Design review: a minibinder for a glycosyl hydrolase 94 domain-containing protein

The binder covers a run of β-strands and the loops around them on a glycosyl hydrolase 94 domain-containing protein from Opitutae. This surface mixes aromatic and aliphatic side chains with several arginines and exposed backbone. All structures here are computed, and every change in binding is a prediction, with no measurement behind it.

Target sequence: MESSTTPPNTNTTLLSQEANLFELKPDTAALHIHTTNPPASWKNYLFNPDYYVELDQCAQGRTRVLQSPARDLPASYRYFYLKDEATEAVWNLSCQPLSTALENFEAIHNTSHSSYSGQYAQIESKLVGFVPVSGSREFWTVQLTNTSKQTRKLSLSSNRAPQRMARFTVMPVCSNPMPTARRARARLP

Starting binder, 65 residues: MLNISNKKHARYLLLMDEDNEELQEELQEQLASDDFDEEEFKAVLSKAKDIDPDSVIDILKEIGF

The predicted pose of the binder on its target:
Amino acid sequence: MESSTTPPNTNTTLLSQEANLFELKPDTAALHIHTTNPPASWKNYLFNPDYYVELDQCAQGRTRVLQSPARDLPASYRYFYLKDEATEAVWNLSCQPLSTALENFEAIHNTSHSSYSGQYAQIESKLVGFVPVSGSREFWTVQLTNTSKQTRKLSLSSNRAPQRMARFTVMPVCSNPMPTARRARARLP
Amino acid sequence: MLNISNKKHARYLLLMDEDNEELQEELQEQLASDDFDEEEFKAVLSKAKDIDPDSVIDILKEIGF
Repeated sequence: MESSTTPPNTNTTLLSQEANLFELKPDTAALHIHTTNPPASWKNYLFNPDYYVELDQCAQGRTRVLQSPARDLPASYRYFYLKDEATEAVWNLSCQPLSTALENFEAIHNTSHSSYSGQYAQIESKLVGFVPVSGSREFWTVQLTNTSKQTRKLSLSSNRAPQRMARFTVMPVCSNPMPTARRARARLP
Repeated sequence: MLNISNKKHARYLLLMDEDNEELQEELQEQLASDDFDEEEFKAVLSKAKDIDPDSVIDILKEIGF
């Protein structure tokens, strides 16, 4: 099932060939984005008194720590990788940096969170980022759905480099081990 | 590393910039448990620096996680 409706927008319809690049839902104040390459960066702003995040349609944007003294972190990026261990295929849940062509891509900027969903290699993913009402932390949830008929073995990892030269780390979620992954590997559902 | 077997679904909570590997592992063990207990999950969240577990849980429920 796909949405074919062009949403009513506030004032502007792109008269180009891709008329449904976005949809503003006034009842939820949510911006639904259907392209990873819009004419300009379309951002959400998530924050609490101590922490500030900008997220564009590909989950990229700056981070600012607002504690005393307040300071900007350098450029920040957030990359989320999924690897199929059987095929060695690797892709991004938020498209960048690999420019993954996610099927049915949708980014949603909501008042409390932003989400990024799509499908690749018969795995559906929904990635959601948020900043809680307090604390100097941001959180990301990932939900994966296997739409194939075979059991899949996947590695999920994330990367954040607020100081690219000093702390660039590709930290697989596997360093947050499911180390023997005894519950996940040994279980049949 | 994770396995998506016959359940068809897997869920993860990622704490950005968290250096405590054991804490992140413990959170994932709670999420993968057949005996999931929200109060135990909040207790694990409380071990992390600068976290208000109730505010995290509230948003997780709002997004349907």

At the start, the binder's strand, from Ala10 to Met16, pairs through backbone hydrogen bonds with target Leu144, Val142, Trp140 and Glu138. Its third helix lies against target Val128, Phe130 and Phe139, and its N-terminal loop runs beside target Thr151 to Leu154. Each mutant is made from the best design so far, the incumbent, and compared with it.

1. Leu14→Ser, in the binder's strand, lowers predicted affinity for the target. Leucine lies against target Phe80 and Trp140. Serine keeps the backbone hydrogen bond to Trp140 but loses both side-chain contacts. A small polar group probably leaves this aromatic patch uncovered, and new backbone bonds from the binder's N-terminal loop to target Asn146 do not make up for it. The starting design remains the incumbent.

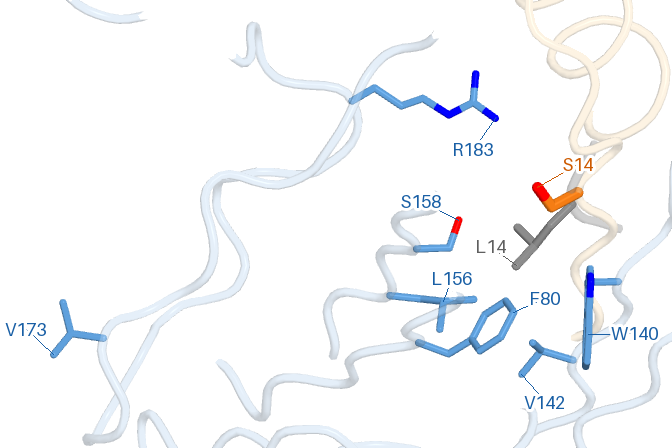
Leu14→Ser near target Phe80 and Trp140, with the old side chain gray, the new one orange and target residues blue. Here and below, any dashes link polar atoms that lie close in one sampled model; the text counts only contacts that most of the models share.

2. Relative to the incumbent, Lys7→Ala in the N-terminal loop with Leu15→His in the strand is predicted to bind far worse. Ala7 makes a backbone bond to target Asn146, where lysine had no steady contact. His15 touches target Phe139 as leucine did, and the binder shifts. A polar imidazole may be a poorer partner for that ring, but the contacts do not explain so large a loss, and neither mutation is tested alone.

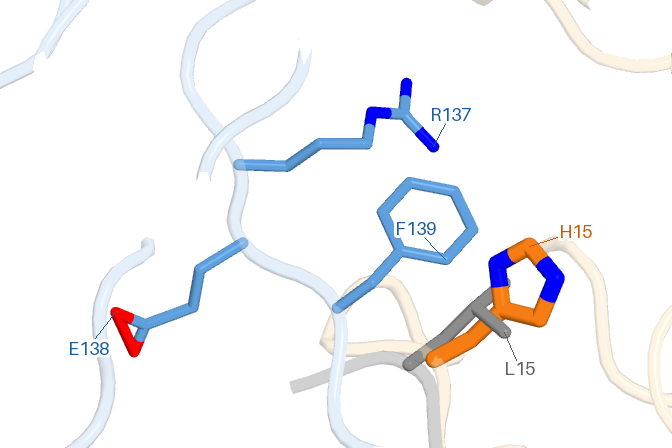
Leu15→His beside target Arg137, Glu138 and Phe139.

3. The binder bearing Asn3→Trp and Lys8→Leu, both in the N-terminal loop, is predicted to hold the target less well than the incumbent. Asn3 only grazed target Arg152, whereas tryptophan rests against Thr151 and Lys153. Binder position 8 gives up its backbone bond to target Asn146, and the leucine merely brushes its surroundings as the pose moves. Those surroundings are largely polar and may offer a hydrophobic side chain little reward.

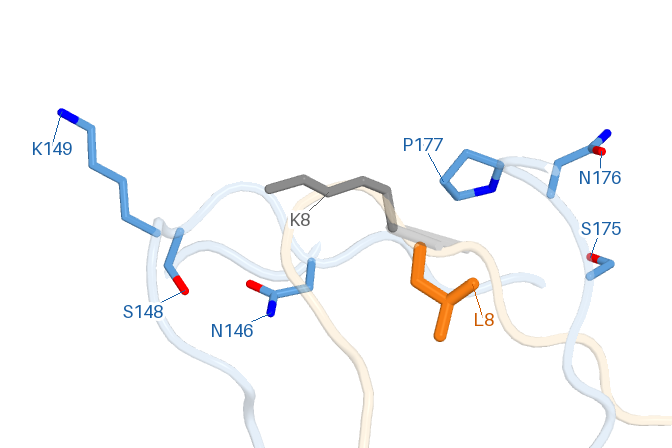
Lys8→Leu near target Asn146, Asn176 and Pro177.

4. With Leu15→Tyr in the strand and Glu21→Gln in the loop after it, predicted affinity falls. Tyrosine keeps the contact with target Phe139 and adds packing and a hydrogen bond with Arg137. Gln21 skims target Arg167, where glutamate had no steady partner. The added contacts do not account for the decline. The pose shifts, so the ring may be awkward to accommodate, or removing an acid near target arginines may be costly.

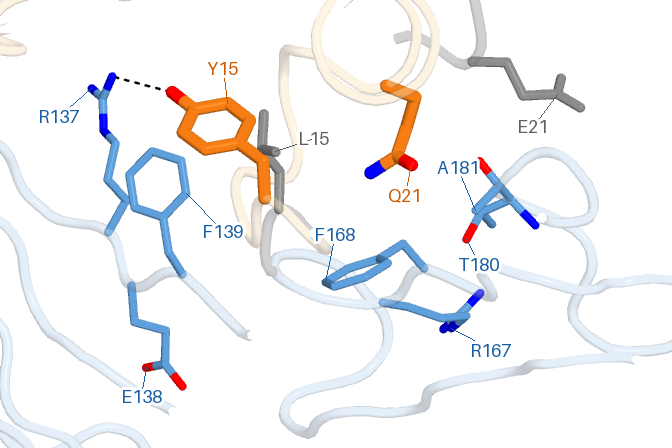
Leu15→Tyr and Glu21→Gln, with target Arg137, Phe139 and Arg167.

5. Met1→Lys at the N-terminus with Glu18→Thr just past the strand is expected to bind far worse than the incumbent, and no reliable complex emerges. Met1 lay against target Lys153, and Glu18 formed a salt bridge with target Arg137. The mutant puts a positive charge near the former and removes the negative charge facing the latter. Either could hurt on this basic surface.

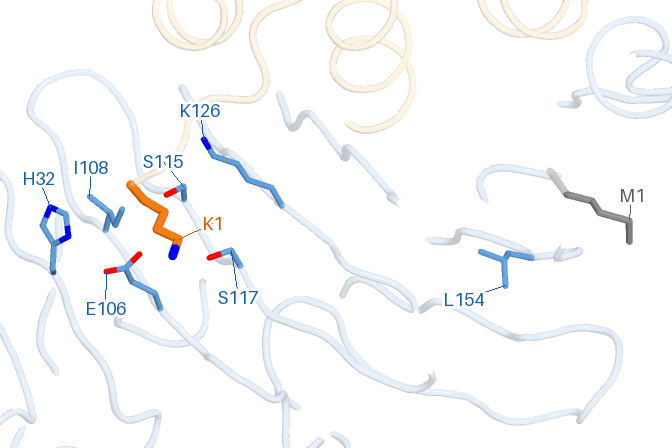
Met1→Lys laid onto the incumbent's pose, near target Glu106, Ile108 and Leu154.

6. The binder carrying Ile4→Tyr and His9→Ile, both in the N-terminal loop, is expected to bind far more weakly, and its position becomes uncertain. Ile4 nestled among target Leu144, Asn146 and Leu154, while His9 hydrogen-bonded to target Thr145. Tyrosine may be too large for the first site, and an isoleucine side chain cannot make the hydrogen bond at the second. Their effects cannot be separated.

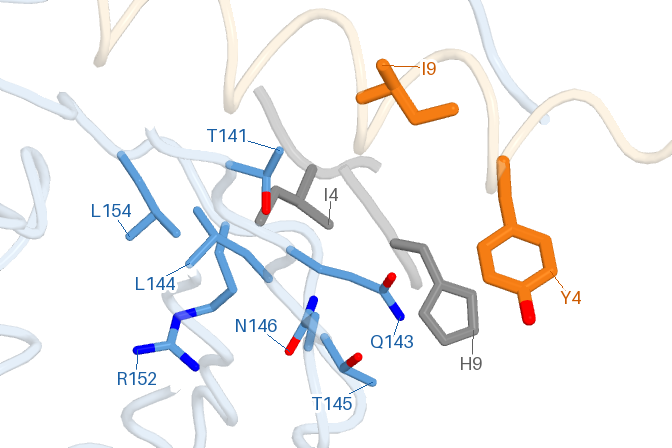
Ile4→Tyr and His9→Ile laid onto the incumbent's pose, with target Leu144, Thr145, Asn146 and Leu154.

7. Leu15→Phe, alone in the strand, reduces predicted affinity. Phenylalanine meets target Phe139 just as leucine does, but neighbouring binder Met16 loses its backbone bond to target Glu138. The ring seems to disturb the strand pairing without gaining a partner. Histidine, tyrosine and phenylalanine have now all appeared here in mutants predicted to be weaker, which suggests leucine's shape fits better, although only this one isolates the position.

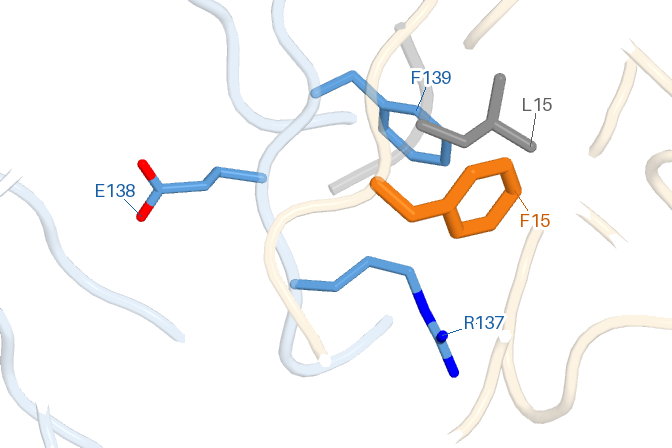
Leu15→Phe beside target Arg137, Glu138 and Phe139.

8. Compared with the incumbent, Glu25→Asp in the first helix with Glu62→Ala in the third is predicted to bind far worse, giving no dependable placement. Glu25 had no steady target contact, and Glu62 hydrogen-bonded to target Ser112. Alanine cannot make that bond, and aspartate is less favorable in a helix than glutamate. These modest changes do not clearly explain the size of the loss.

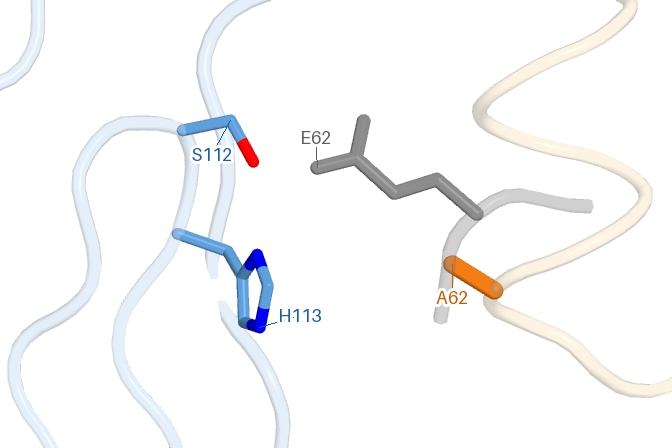
Glu62→Ala laid onto the incumbent's pose, near target Ser112 and His113.

9. The binder with Leu14→Phe in its strand is predicted to grip the target better than the incumbent. Phenylalanine retains the contacts with target Phe80 and Trp140 and the backbone bond to Trp140, and also reaches Val142, Leu156, Ser157, Ser158 and Arg164. The pose adjusts, bringing binder Ala10 against target Phe168 and costing binder Lys8 its bond to Asn146. Together with the serine result, this suggests a hydrophobic pocket that leucine only partly fills. This mutant becomes the incumbent, and Phe14 is carried forward.

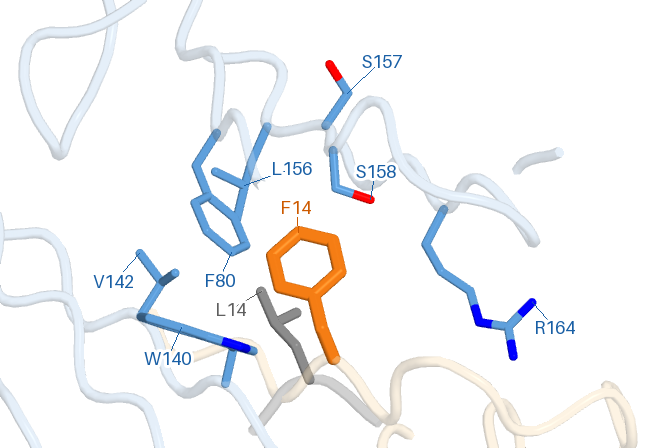
Leu14→Phe among target Phe80, Trp140, Val142, Leu156 and Ser158.

10. With Leu45→Ser in the second helix and Ile63→Glu in the third, predicted affinity drops sharply and the binder finds no trustworthy pose. Leu45 touched target Phe139, while Ile63 sat against target His113, Val128 and Thr141 and made a backbone bond to Lys126. Both mutations replace a hydrophobic contact with a polar group. They probably weaken the helices' hold on this face, and perhaps the binder's own core.

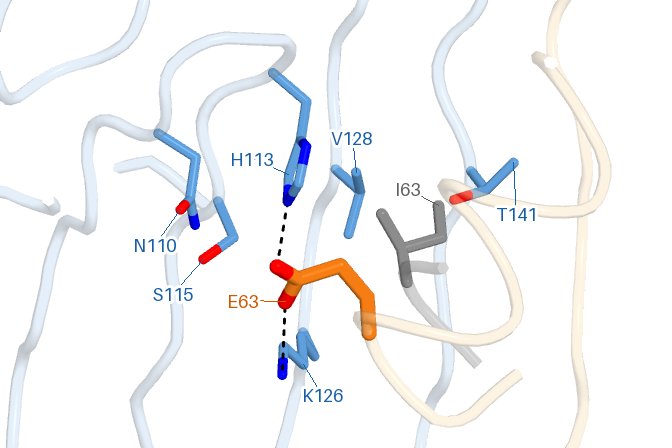
Ile63→Glu near target His113, Lys126, Val128 and Thr141.

11. Relative to the incumbent, Leu60→Glu in the third helix is computed to bind far worse, with no settled complex. Leucine helps cover target Phe130, alongside binder Val56 and Ile59. A carboxylate in that cluster would have to shed water with no evident charged partner. As a single mutation, this is the clearest sign that the Phe130 patch needs nonpolar cover.

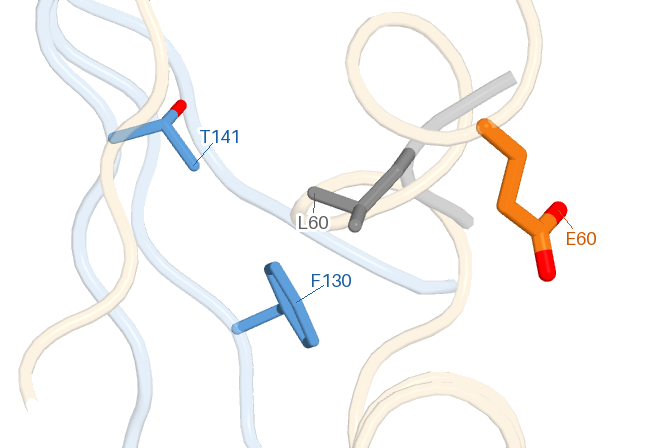
Leu60→Glu laid onto the incumbent's pose, with target Phe130 and Thr141.

12. The binder bearing Lys8→Asp in the N-terminal loop and Ile51→Leu in the loop before the third helix is expected to bind far less well, and cannot be placed with confidence. In the incumbent, Lys8 leans on target Val173 and hydrogen-bonds to its backbone, and Ile51 touches target Phe139. Aspartate is shorter, opposite in charge and unable to donate that bond. It is the more drastic change, though this pair alone cannot establish the cause.

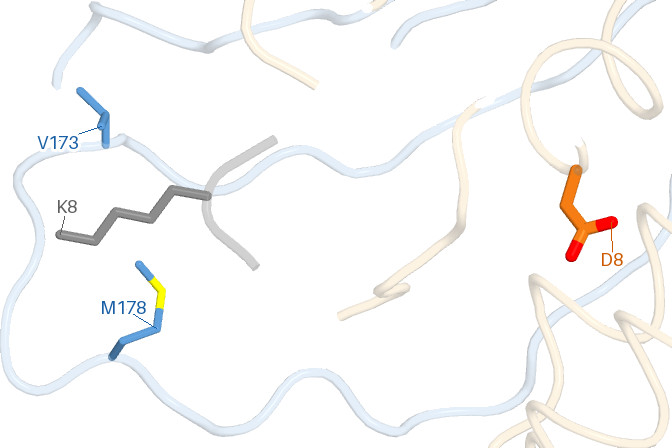
Lys8→Asp laid onto the incumbent's pose, near target Val173 and Met178.

13. Tyr12→Met in the strand, together with the loop mutation Ile51→Leu, weakens predicted binding. Methionine keeps the backbone bond to target Val142 and the contact with Leu156, but trades Arg164, Ala166 and Phe168 for Val142, Leu144 and Met171. Leu51 keeps target Phe139 and adds Pro132. The binder shifts, and a flexible methionine may brace the strand less well than a ring. Since Leu51 permits a defined complex here, Asp8 is the likelier source of the previous mutant's larger loss.

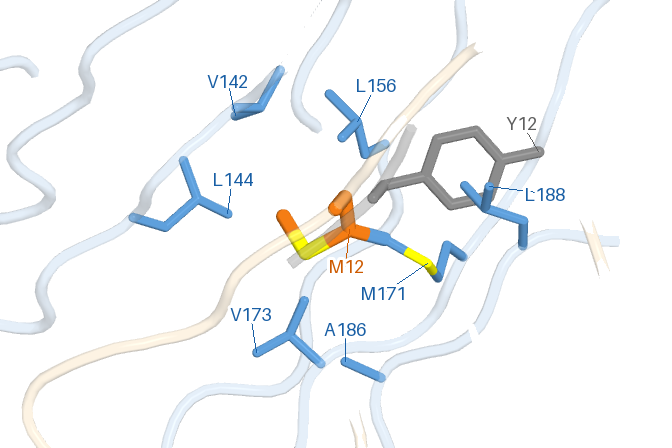
Tyr12→Met among target Val142, Leu144, Leu156 and Met171.

14. Against the incumbent, Gln24→Glu in the first helix with Ser55→Asp in the third is predicted to bind better. Gln24 simply touched target Arg164, whereas glutamate forms salt bridges with Arg160 and Arg167 and a hydrogen bond with Thr169. Asp55 keeps serine's contact with target Val133 and adds a hydrogen bond to its backbone. As the pose moves, binder Tyr12 leaves target Ala166 and Phe168 for Leu144, Met171 and Val173. Charge pairing with the arginines is a plausible reason for the gain, but neither mutation can be credited alone. Both join Phe14 in the new incumbent.

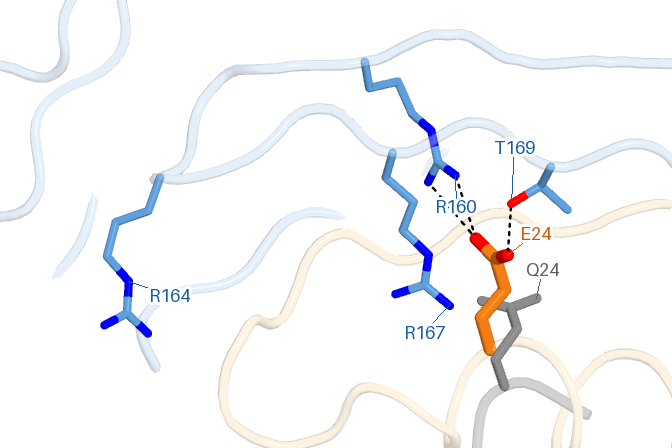
Gln24→Glu with target Arg160, Arg164, Arg167 and Thr169.

15. The binder carrying Phe14→His in the strand and Ile63→Glu in the third helix is predicted to bind far more weakly, without a credible pose. Phe14 by now fills a site that includes target Phe80, Val142, Leu156 and Met171, and histidine is smaller and more polar. Glu63 again removes the hydrophobic partner of target His113, Val128 and Thr141. Both mutants containing Glu63 lose their pose, but each has a second suspect.

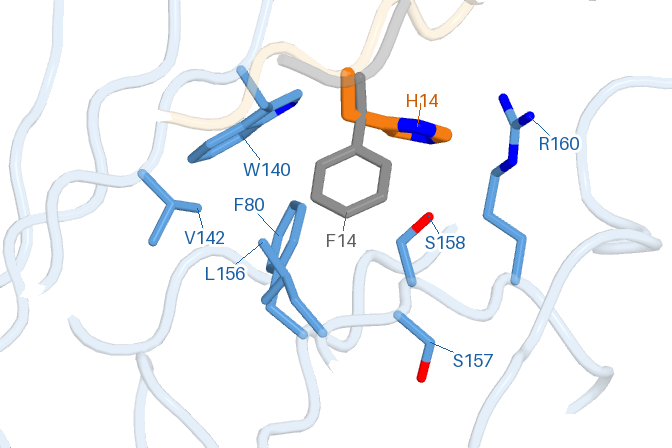
Phe14→His in the site lined by target Phe80, Trp140, Val142 and Leu156.

16. Phe14→Lys, alone in the strand, cuts predicted affinity severely. The backbone bond to target Trp140 survives, but lysine abandons all of phenylalanine's side-chain contacts and touches Phe168 instead. The pose shifts, and binder Tyr12 loses target Met171 and Val173. A positive charge presumably suits neither the hydrophobic pocket nor target Arg160 at its rim. As with serine, keeping the backbone bond appears insufficient.

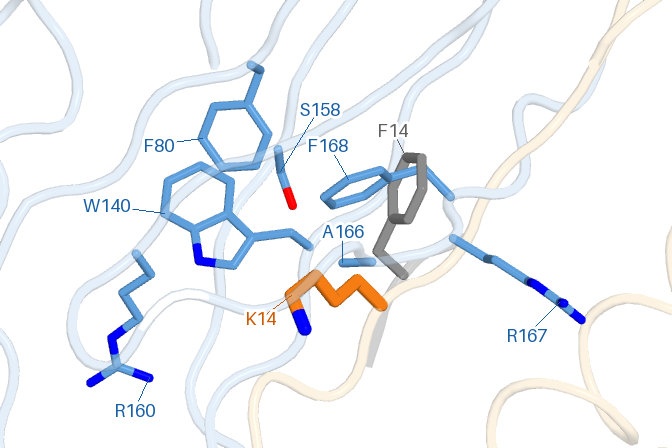
Phe14→Lys with target Phe80, Trp140, Arg160 and Phe168.

17. Relative to the incumbent, Asp52→Glu in the loop before the third helix with Glu62→Val within that helix is expected to bind about the same. The longer Glu52 rests against target Val133, which aspartate only skirted. Val62 loses the hydrogen bond to target Ser112 and has just a glancing contact with His113. The changes may offset each other, or both may be minor. The Ser112 bond thus looks dispensable here, which cautions against blaming mutant 8 on its loss alone. Neither mutation is kept.

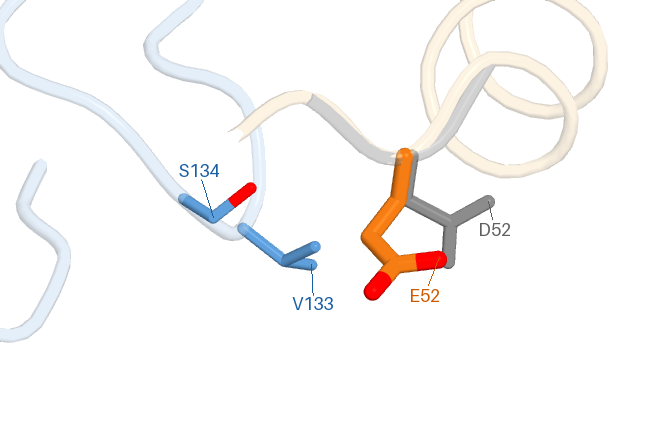
Asp52→Glu beside target Val133 and Ser134.

The best design overall is mutant 14, carrying Leu14→Phe, Gln24→Glu and Ser55→Asp. It is predicted to bind far better than the starting design, and its interface is modelled with confidence.

Final sequence: MLNISNKKHARYLFLMDEDNEELEEELQEQLASDDFDEEEFKAVLSKAKDIDPDDVIDILKEIGF

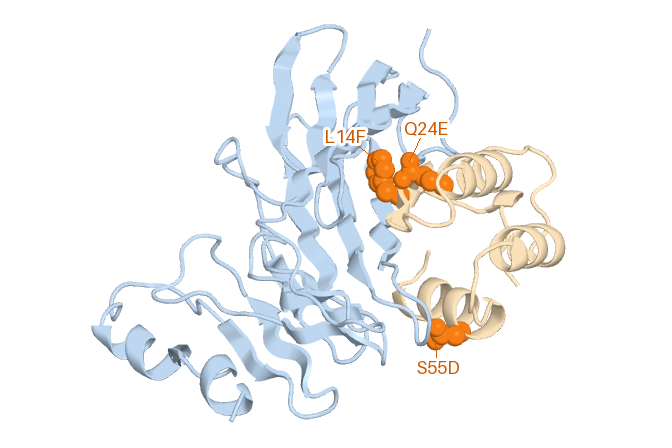
The final complex, with the target pale blue, the binder pale orange and the side chains that differ from the start as orange spheres.

For this target, the predictions favor a binder strand paired with target Glu138 to Leu144 and anchored by a large, nonpolar aromatic at binder position 14. Phenylalanine there is predicted to outperform leucine in the pocket formed by target Phe80, Val142 and Leu156, while serine and lysine do poorly. On the same strand the predictions favor leucine over a ring at position 15 and, less certainly, tyrosine at 12.

They also favor hydrophobic helix residues over target Val128, Phe130 and Phe139. The evidence is direct for binder Leu60 and rests on paired mutations for Leu45 and Ile63. Acids appear to belong at the polar margins, with binder Glu24 facing target Arg160 and Arg167, Asp17 and Glu18 facing Arg137 and Arg164, and Asp55 meeting the Val133 backbone. Binder positions 52 and 62 seem to allow some latitude. The changes to avoid are polar or charged groups in the hydrophobic patches, bulk that disrupts the strand pairing and, probably, an acid at binder position 8.